User: The target is an acyl carrier protein from Sporichthya: MTTDARISADAEVLDVVRRLITEVVGEEYLLDLEIGRETSFEDDLEMESIEFVKFGSRLTAHYGGGVDFAAFLADKDLDEIIEMRVGTVVDYVIAATS

The starting binder is a nanobody: EVQLVESGGGLVQPGGSLRLSCAASGSIFVILGQAWYRQAPGKGRELVAGIDLFARIEYADSVKGRFTISRDNAKNTLYLQMNSLRPEDTAVYYCAFEVLTVETHEVTDYWGQGTLVTVSS

Here is the predicted structure of the unmutated complex.
Amino acid sequence: MTTDARISADAEVLDVVRRLITEVVGEEYLLDLEIGRETSFEDDLEMESIEFVKFGSRLTAHYGGGVDFAAFLADKDLDEIIEMRVGTVVDYVIAATS
Amino acid sequence: EVQLVESGGGLVQPGGSLRLSCAASGSIFVILGQAWYRQAPGKGRELVAGIDLFARIEYADSVKGRFTISRDNAKNTLYLQMNSLRPEDTAVYYCAFEVLTVETHEVTDYWGQGTLVTVSS
């Protein structure tokens, strides 16, 4: 994968993730918040547990069988989940779809 | 399937303490939430304390400062430390886990069968 192809894939996946988060939490809760790779699901987005699961379900549906968000979460310890950032999910999707 | 096993209930005098435990076993799962509920005779089931996926904790107002919820993730075990017990705490206590099962991709609530706590002179 070339450097330009990796940058394009990163941007494309981030745009999808950004859209799916917005659909789950609602635009009104994302006022001046710009979602990027360093955005925290817990601290910045303040997602409820069910919202996080809904996001994961939509992500899995969008990318299909290569992406399994339930299995991804099952691999994480508590601290990894609490501190999880959007970029971690983007990286997972890129790896699972390559 | 996930199975929950509760323990620690019993008879205790007012002002006493008990510690409830709830151990989970079974399929590979992600714990989305864990809670203790209670049901007194003739009453509906009410939330006592809960922990969510992000480790946020909540308590019913009636137990704040007296009860402490905690968990041991390595053992998939939930605890409720009950101090300064009162007769109105008498109830059957249930643990409940909300889980995402990896094999089925389903969110399911599992309940224990309950453990009786009686606070009486």

Where do they meet?

Expert: Every structure and outcome here is computed, and none is measured in an experiment. Numbering runs sequentially along each chain, without an antibody scheme.

The site is mostly helical, with acidic loops alongside. In the binder's CDR1, Val30 rests on target Leu73 and Ala74. In CDR2, Leu53 and Phe54 cover target Phe52 and Ile81, while Arg56 pairs with target Glu42. CDR3 reaches target Asp68, Ala70 and Ala71. Target Ser49 hydrogen-bonds to the binder's backbone at Leu32 and Leu53.

User: The first substitution in the binder is Val30Phe, at the contact with target Leu73 and Ala74. Is it predicted to weaken binding?

Expert: Yes, predicted binding is far weaker, so the starting design remains the baseline, our best so far. The variant has no reliable placement on the target. A phenyl ring may simply be too large for the space valine occupies.

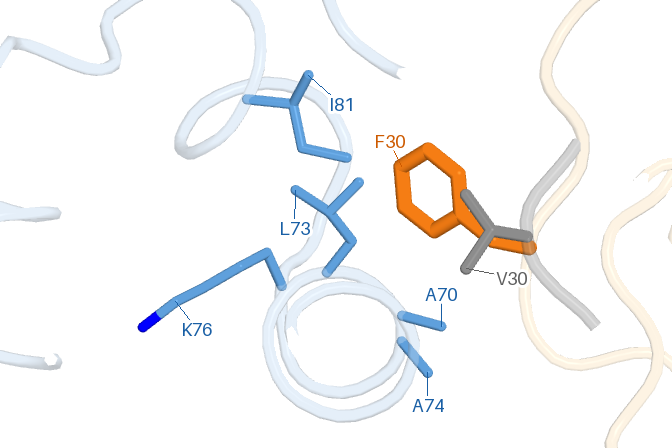
Val30Phe overlaid on the earlier pose near target Leu73 and Ala74, with the old side chain gray, the new one orange and target residues blue. In every panel, a dashed line is a polar contact in that particular model; some don't hold up in repeat predictions, and the text doesn't count them.

User: Thr101 in CDR3 has no consistent target contact. True or false: Thr101Leu would boost predicted affinity.

Expert: True, predicted affinity rises, and Leu101 joins the baseline. Leucine makes no lasting contact either, so the contacts do not explain the gain.

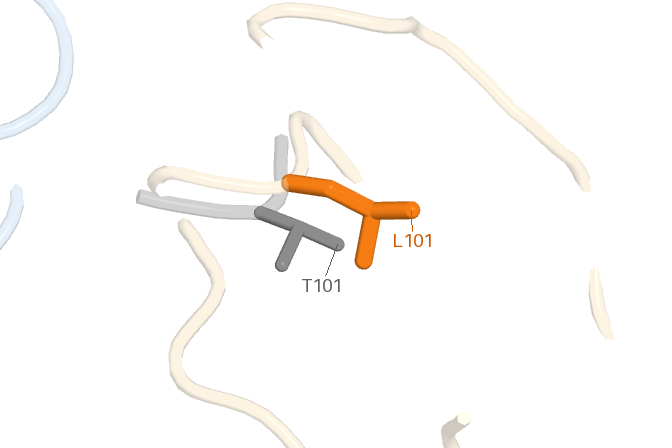
Thr101Leu, with no target residue close enough to draw.

User: Thr108 in CDR3 also sits off the interface. Does Thr108Leu give better modelled affinity than the baseline?

Expert: No, modelled affinity is about equal, and Thr108 stays. Leucine does not engage the target here, which may be why it matters little.

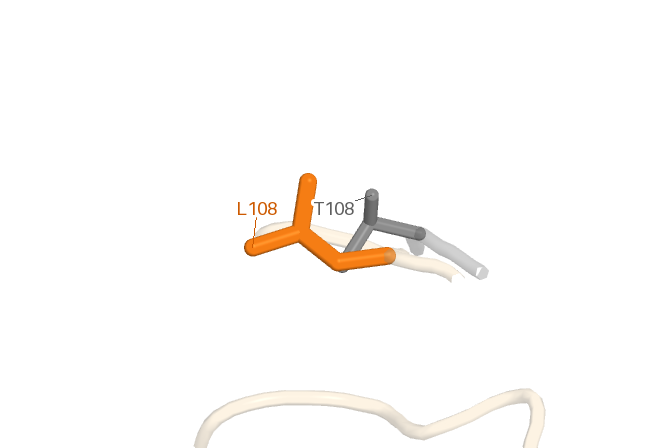
Thr108Leu, with no target residue in drawing range.

User: Binder Leu32 contacts target Ser49 and Val53, Arg56 holds target Glu42 and the Met47 backbone, and His105 hydrogen-bonds to target Asp68. Is Leu32Tyr/Arg56Gln/His105Asn expected to make a weaker binder?

Expert: Yes, expected binding is weaker, and the baseline holds. Tyr32 lies against target Ser49, Ile50 and Val53. Gln56 hydrogen-bonds to target Glu42 but cannot form arginine's salt bridge, while Asn105 loses target Asp68 and only grazes Ser57. Those polar losses may outweigh the added packing, though no substitution is tested separately.

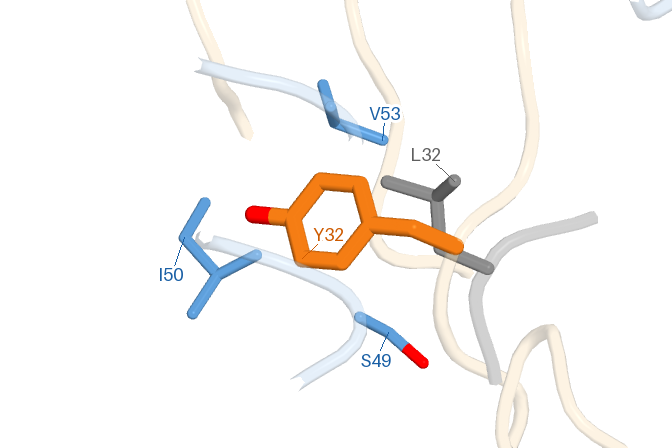
Leu32Tyr beside target Ser49, Ile50 and Val53.

User: Gly33 in CDR1 makes no regular contact. True or false: Gly33Asp would raise computed affinity.

Expert: False; computed affinity stays level, and the substitution is set aside. Asp33 hydrogen-bonds to target Ser49, but binder Leu32 loses its backbone bond to that serine. One bond plausibly just replaces another.

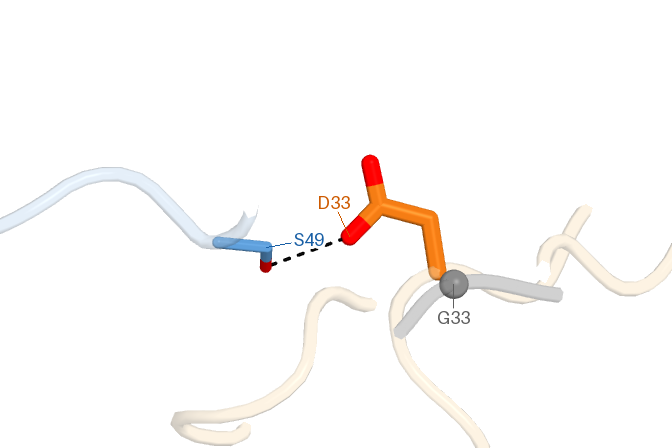
Gly33Asp beside target Ser49.

User: Ile28 in CDR1 just brushes target Ala74. Does Ile28Arg beat the baseline's predicted affinity?

Expert: No, the prediction is about equal, so the baseline is unchanged. Arg28 packs against target Ala74, bonds to the Ala71 backbone and forms a salt bridge with Asp75. The cost of ordering a flexible side chain and stripping away its water may cancel those gains.

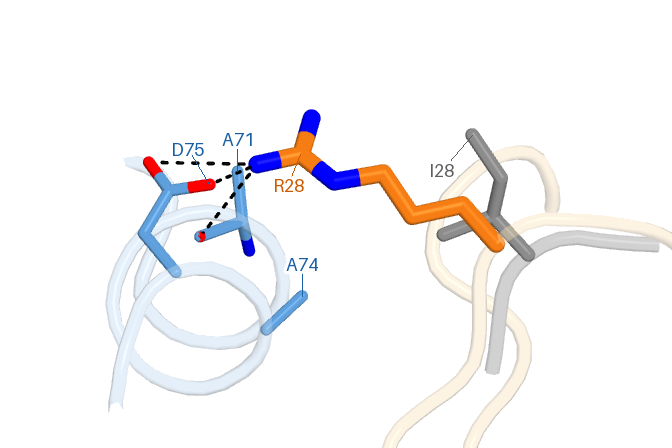
Ile28Arg near target Ala71, Ala74 and Asp75.

User: Ile28Arg/Gly33Asp/Glu98Leu combines those two with a substitution at CDR3's Glu98, which has no stable target contact. Does modelled binding weaken?

Expert: No, modelled binding strengthens, and all three enter the baseline. Arg28 meets target Ala74 and Asp75, Asp33 bonds to target Ser49, and Leu98 stays out of contact. Since the first two are neutral individually, Glu98Leu or the combination may be responsible. Removing a negative charge could suit an acidic target, but that is an inference.

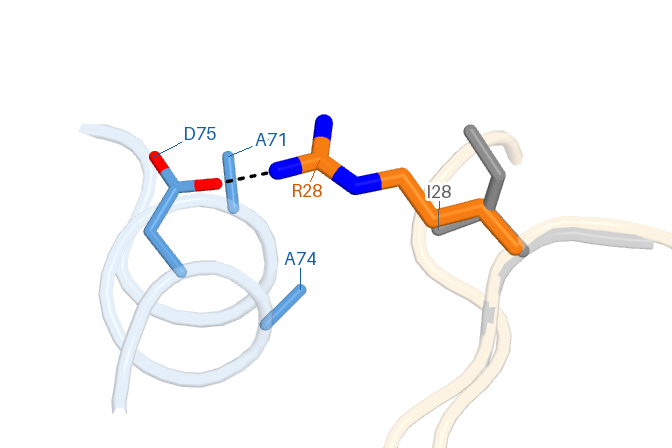
Ile28Arg in the combined variant, near target Ala71, Ala74 and Asp75.

User: Binder Arg28 now pairs with target Asp75, Leu32 touches target Val53, and Leu53 lies against target Ser49, Phe52 and Ile81. True or false: Arg28Met/Leu32Tyr/Leu53Met would improve expected affinity.

Expert: False; expected affinity falls sharply, and none is kept. Met28 retains target Ala74 but loses the salt bridge, Tyr32 adds contact with target Ser49, and Met53 loses target Ile81. Binder Leu100 also leaves target Val53. Branched leucine may fit the hydrophobic patch better than methionine, though any of the three could contribute.

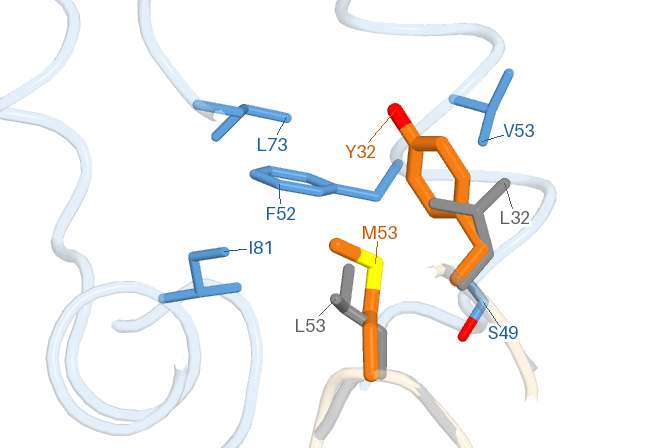
Leu53Met and Leu32Tyr among target Ser49, Phe52, Val53 and Ile81.

User: Binder Asp33 bonds to target Ser49, while CDR3's Leu101 and Glu106 have no persistent partners. Does Asp33Gly/Leu101Glu/Glu106Ala give better computed affinity than the baseline?

Expert: No, computed affinity is about the same, so the baseline stands. None of the new residues engages the target. The Asp33 bond looks dispensable, unless the other substitutions mask its loss.

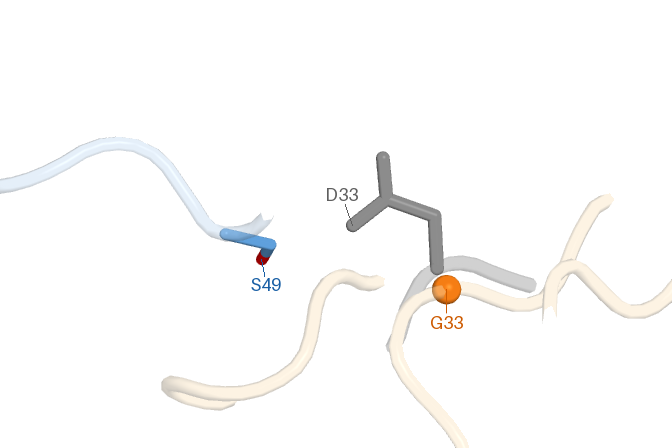
Asp33Gly beside target Ser49.

User: Binder Ala55 grazes target Ile82, Val102 covers target Ala70 and Ala71, and His105 bonds to target Asp68. Does Ala55Ile/Val102Phe/His105Tyr weaken predicted binding?

Expert: Yes, predicted binding is much weaker, and the set is dropped. Ile55 packs against target Leu78 and Ile82, Phe102 adds target Ala74, and Tyr105 reaches target Gly56, Ser57, Phe69 and Ala70. Yet the bond to target Asp68 disappears, as do the salt bridges from binder Arg28 and Arg56. The combined bulk may shift the binder away from its polar partners.

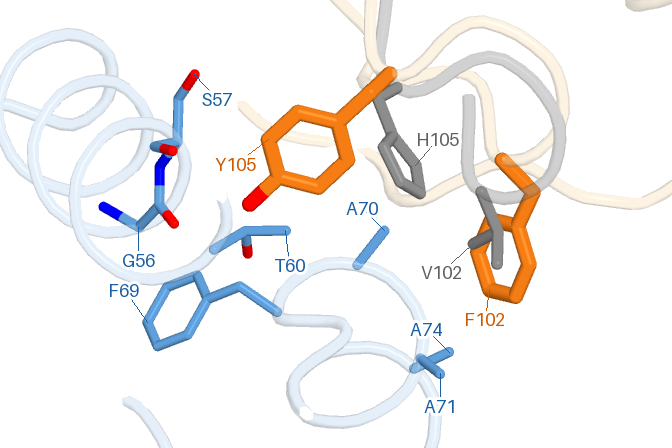
His105Tyr and Val102Phe near target Gly56, Ser57, Phe69, Ala70, Ala71 and Ala74.

User: Binder Leu32 touches target Val53, Arg56 holds target Glu42 and Met47, and Leu100 rests on target Val53 and Ala70. True or false: Leu32Asn/Arg56Asn/Leu100Glu would boost modelled affinity.

Expert: False; modelled affinity drops steeply, and the baseline stays. Asn32 gains hydrogen bonds to target Ser49 and Ile50, but Asn56 scarcely reaches target Glu42, and Glu100 keeps only target Ala70. Binder His105 also loses target Asp68. Losing a salt bridge and placing a charge on a nonpolar surface are both plausible costs.

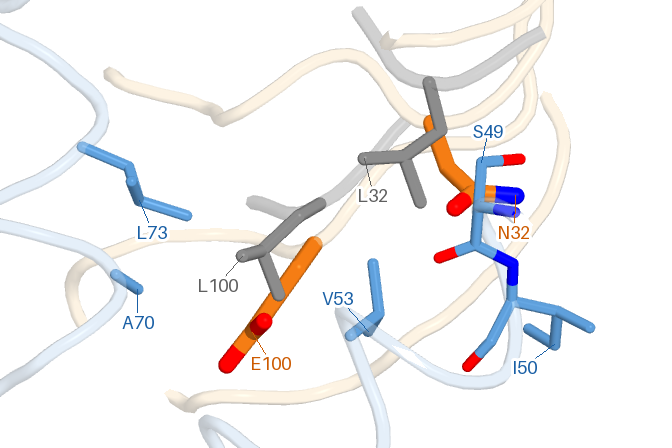
Leu32Asn and Leu100Glu near target Ser49, Ile50, Val53 and Ala70.

User: Gln34 in CDR1 has no settled target contact. Does Gln34Thr improve on the baseline's expected affinity?

Expert: Yes, expected affinity is better, and Thr34 is carried forward. It makes no direct contact either, although target Leu78 now meets binder Ala55 instead of framework Arg71. The smaller side chain may act indirectly by adjusting how the loops sit.

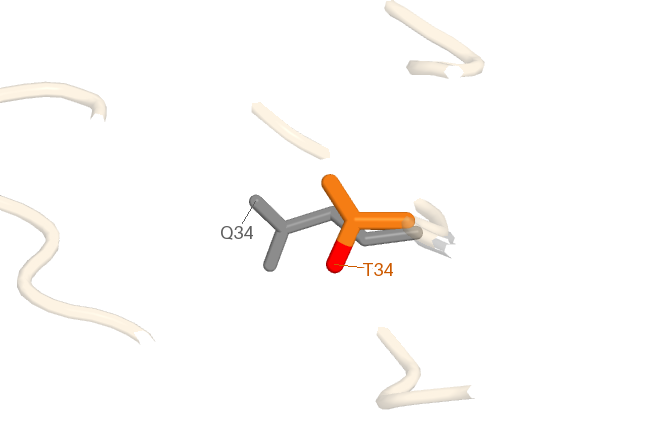
Gln34Thr, with no target residue near enough to show.

User: Binder Asp33 bonds to target Ser49, and His105 to target Asp68. Binder Phe54 nestles among target Phe41, Glu42, Met47, Phe52 and Ile81. Does Asp33Val/Phe54Trp/His105Ile weaken computed binding?

Expert: Yes, computed binding is weaker, so none is adopted. Trp54 keeps most of the packing and bonds to the backbone of target Met47. Val33 only skims target Ser49, and Ile105 trades target Asp68 for Ala70. The two lost hydrogen bonds may matter, but tryptophan's own effect cannot be separated out.

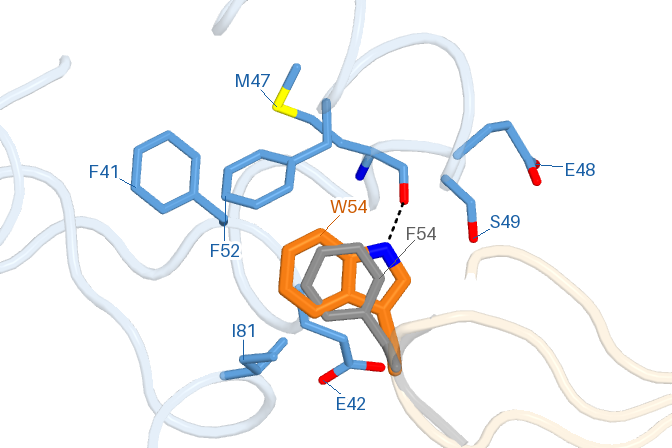
Phe54Trp among target Phe41, Glu42, Met47, Phe52 and Ile81.

User: In the baseline, Leu32 touches only target Val53. True or false: Leu32Val would increase predicted affinity.

Expert: True, predicted affinity goes up, and Val32 enters the baseline. It packs against target Ser49, Ile50 and Val53, and its backbone bonds to that serine. Binder Asp52 replaces Asp33 as another partner for the serine, while binder Phe54 loses target Phe41 and Met47. The shorter side chain probably lets CDR1 settle closer to the helix.

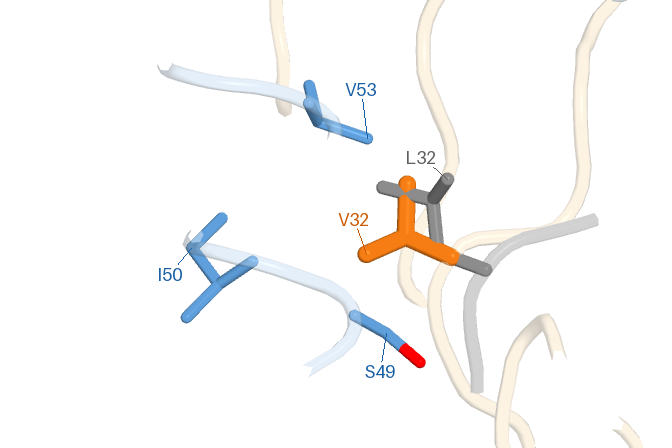
Leu32Val against target Ser49, Ile50 and Val53.

User: Binder Arg56 packs and forms a salt bridge with target Glu42, and bonds to the target's Met47 backbone. Does Arg56Asn alone give better modelled affinity than the baseline?

Expert: No, modelled affinity is poorer, and Arg56 stays. Asn56 manages only a hydrogen bond to target Glu42. This isolated substitution suggests that the acidic loop favors arginine's charge and reach, consistent with both earlier rounds that replace it.

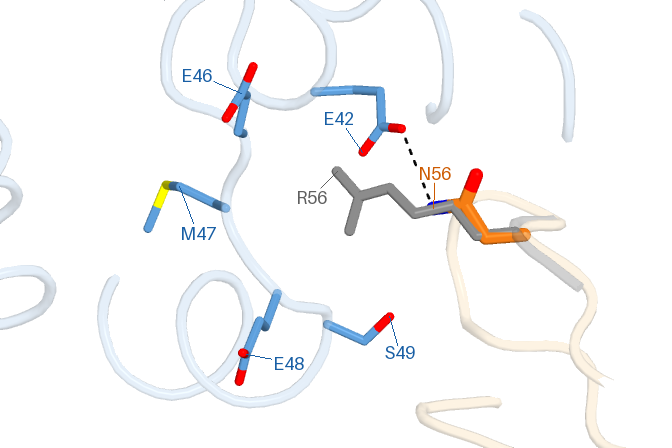
Arg56Asn near target Glu42, Glu46, Met47 and Glu48.

User: Binder Val30 still rests on target Leu73 and Ala74. Is Val30Pro expected to weaken binding?

Expert: Yes, expected binding is far weaker, so valine remains. Pro30 touches the same residues, binder Val32 loses target Ile50, and some packing appears elsewhere. These contacts hardly explain so large a fall. Proline restricts the backbone and lacks an amide hydrogen, which may disturb CDR1.

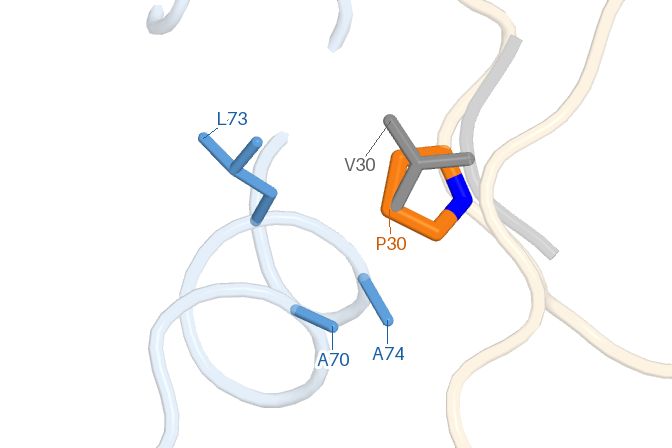
Val30Pro near target Ala70, Leu73 and Ala74.

User: Which design comes out best overall?

Expert: The one carrying Ile28Arg/Leu32Val/Gly33Asp/Gln34Thr/Glu98Leu/Thr101Leu, which is predicted to bind far better than the start and has a confidently modelled interface.

Its sequence is: EVQLVESGGGLVQPGGSLRLSCAASGSRFVIVDTAWYRQAPGKGRELVAGIDLFARIEYADSVKGRFTISRDNAKNTLYLQMNSLRPEDTAVYYCAFLVLLVETHEVTDYWGQGTLVTVSS

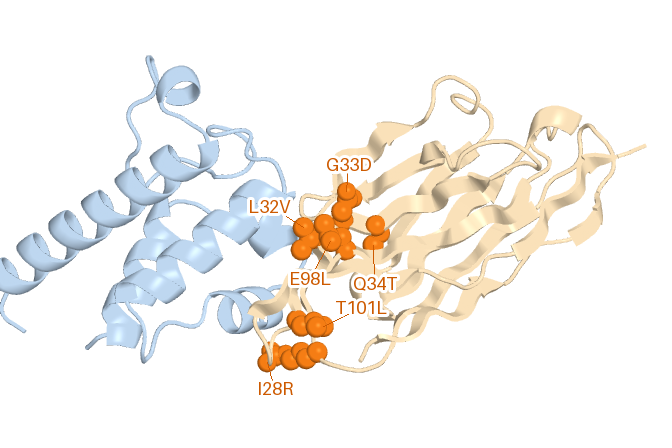
The final complex, with the target pale blue, the binder pale orange and side chains that differ from the start as orange spheres.

User: What does this target want from a binder?

Expert: The predictions favor compact, branched hydrophobic side chains in CDR1: Val30 against target Leu73 and Ala74, and Val32 against target Ser49, Ile50 and Val53. Binder Leu53 and Phe54 cover target Phe52 and Ile81, while binder Leu100 and Val102 meet target Val53, Ala70 and Ala71. The case for those four rests on contacts and grouped substitutions.

Among polar contacts, the best supported is long, positive Arg56 facing target Glu42. Binder His105 looks worth keeping as a hydrogen-bond partner for target Asp68, as do the backbone bonds to target Ser49. Binder Arg28 pairs with target Asp75 but brings no predicted gain alone. Positions without direct contacts also count, as binder Thr34 and Leu101 show.

The predictions disfavor phenylalanine or proline at binder position 30, a shorter neutral residue at 56, and combinations that add bulk or new contacts at the expense of the existing salt bridges and hydrogen bonds.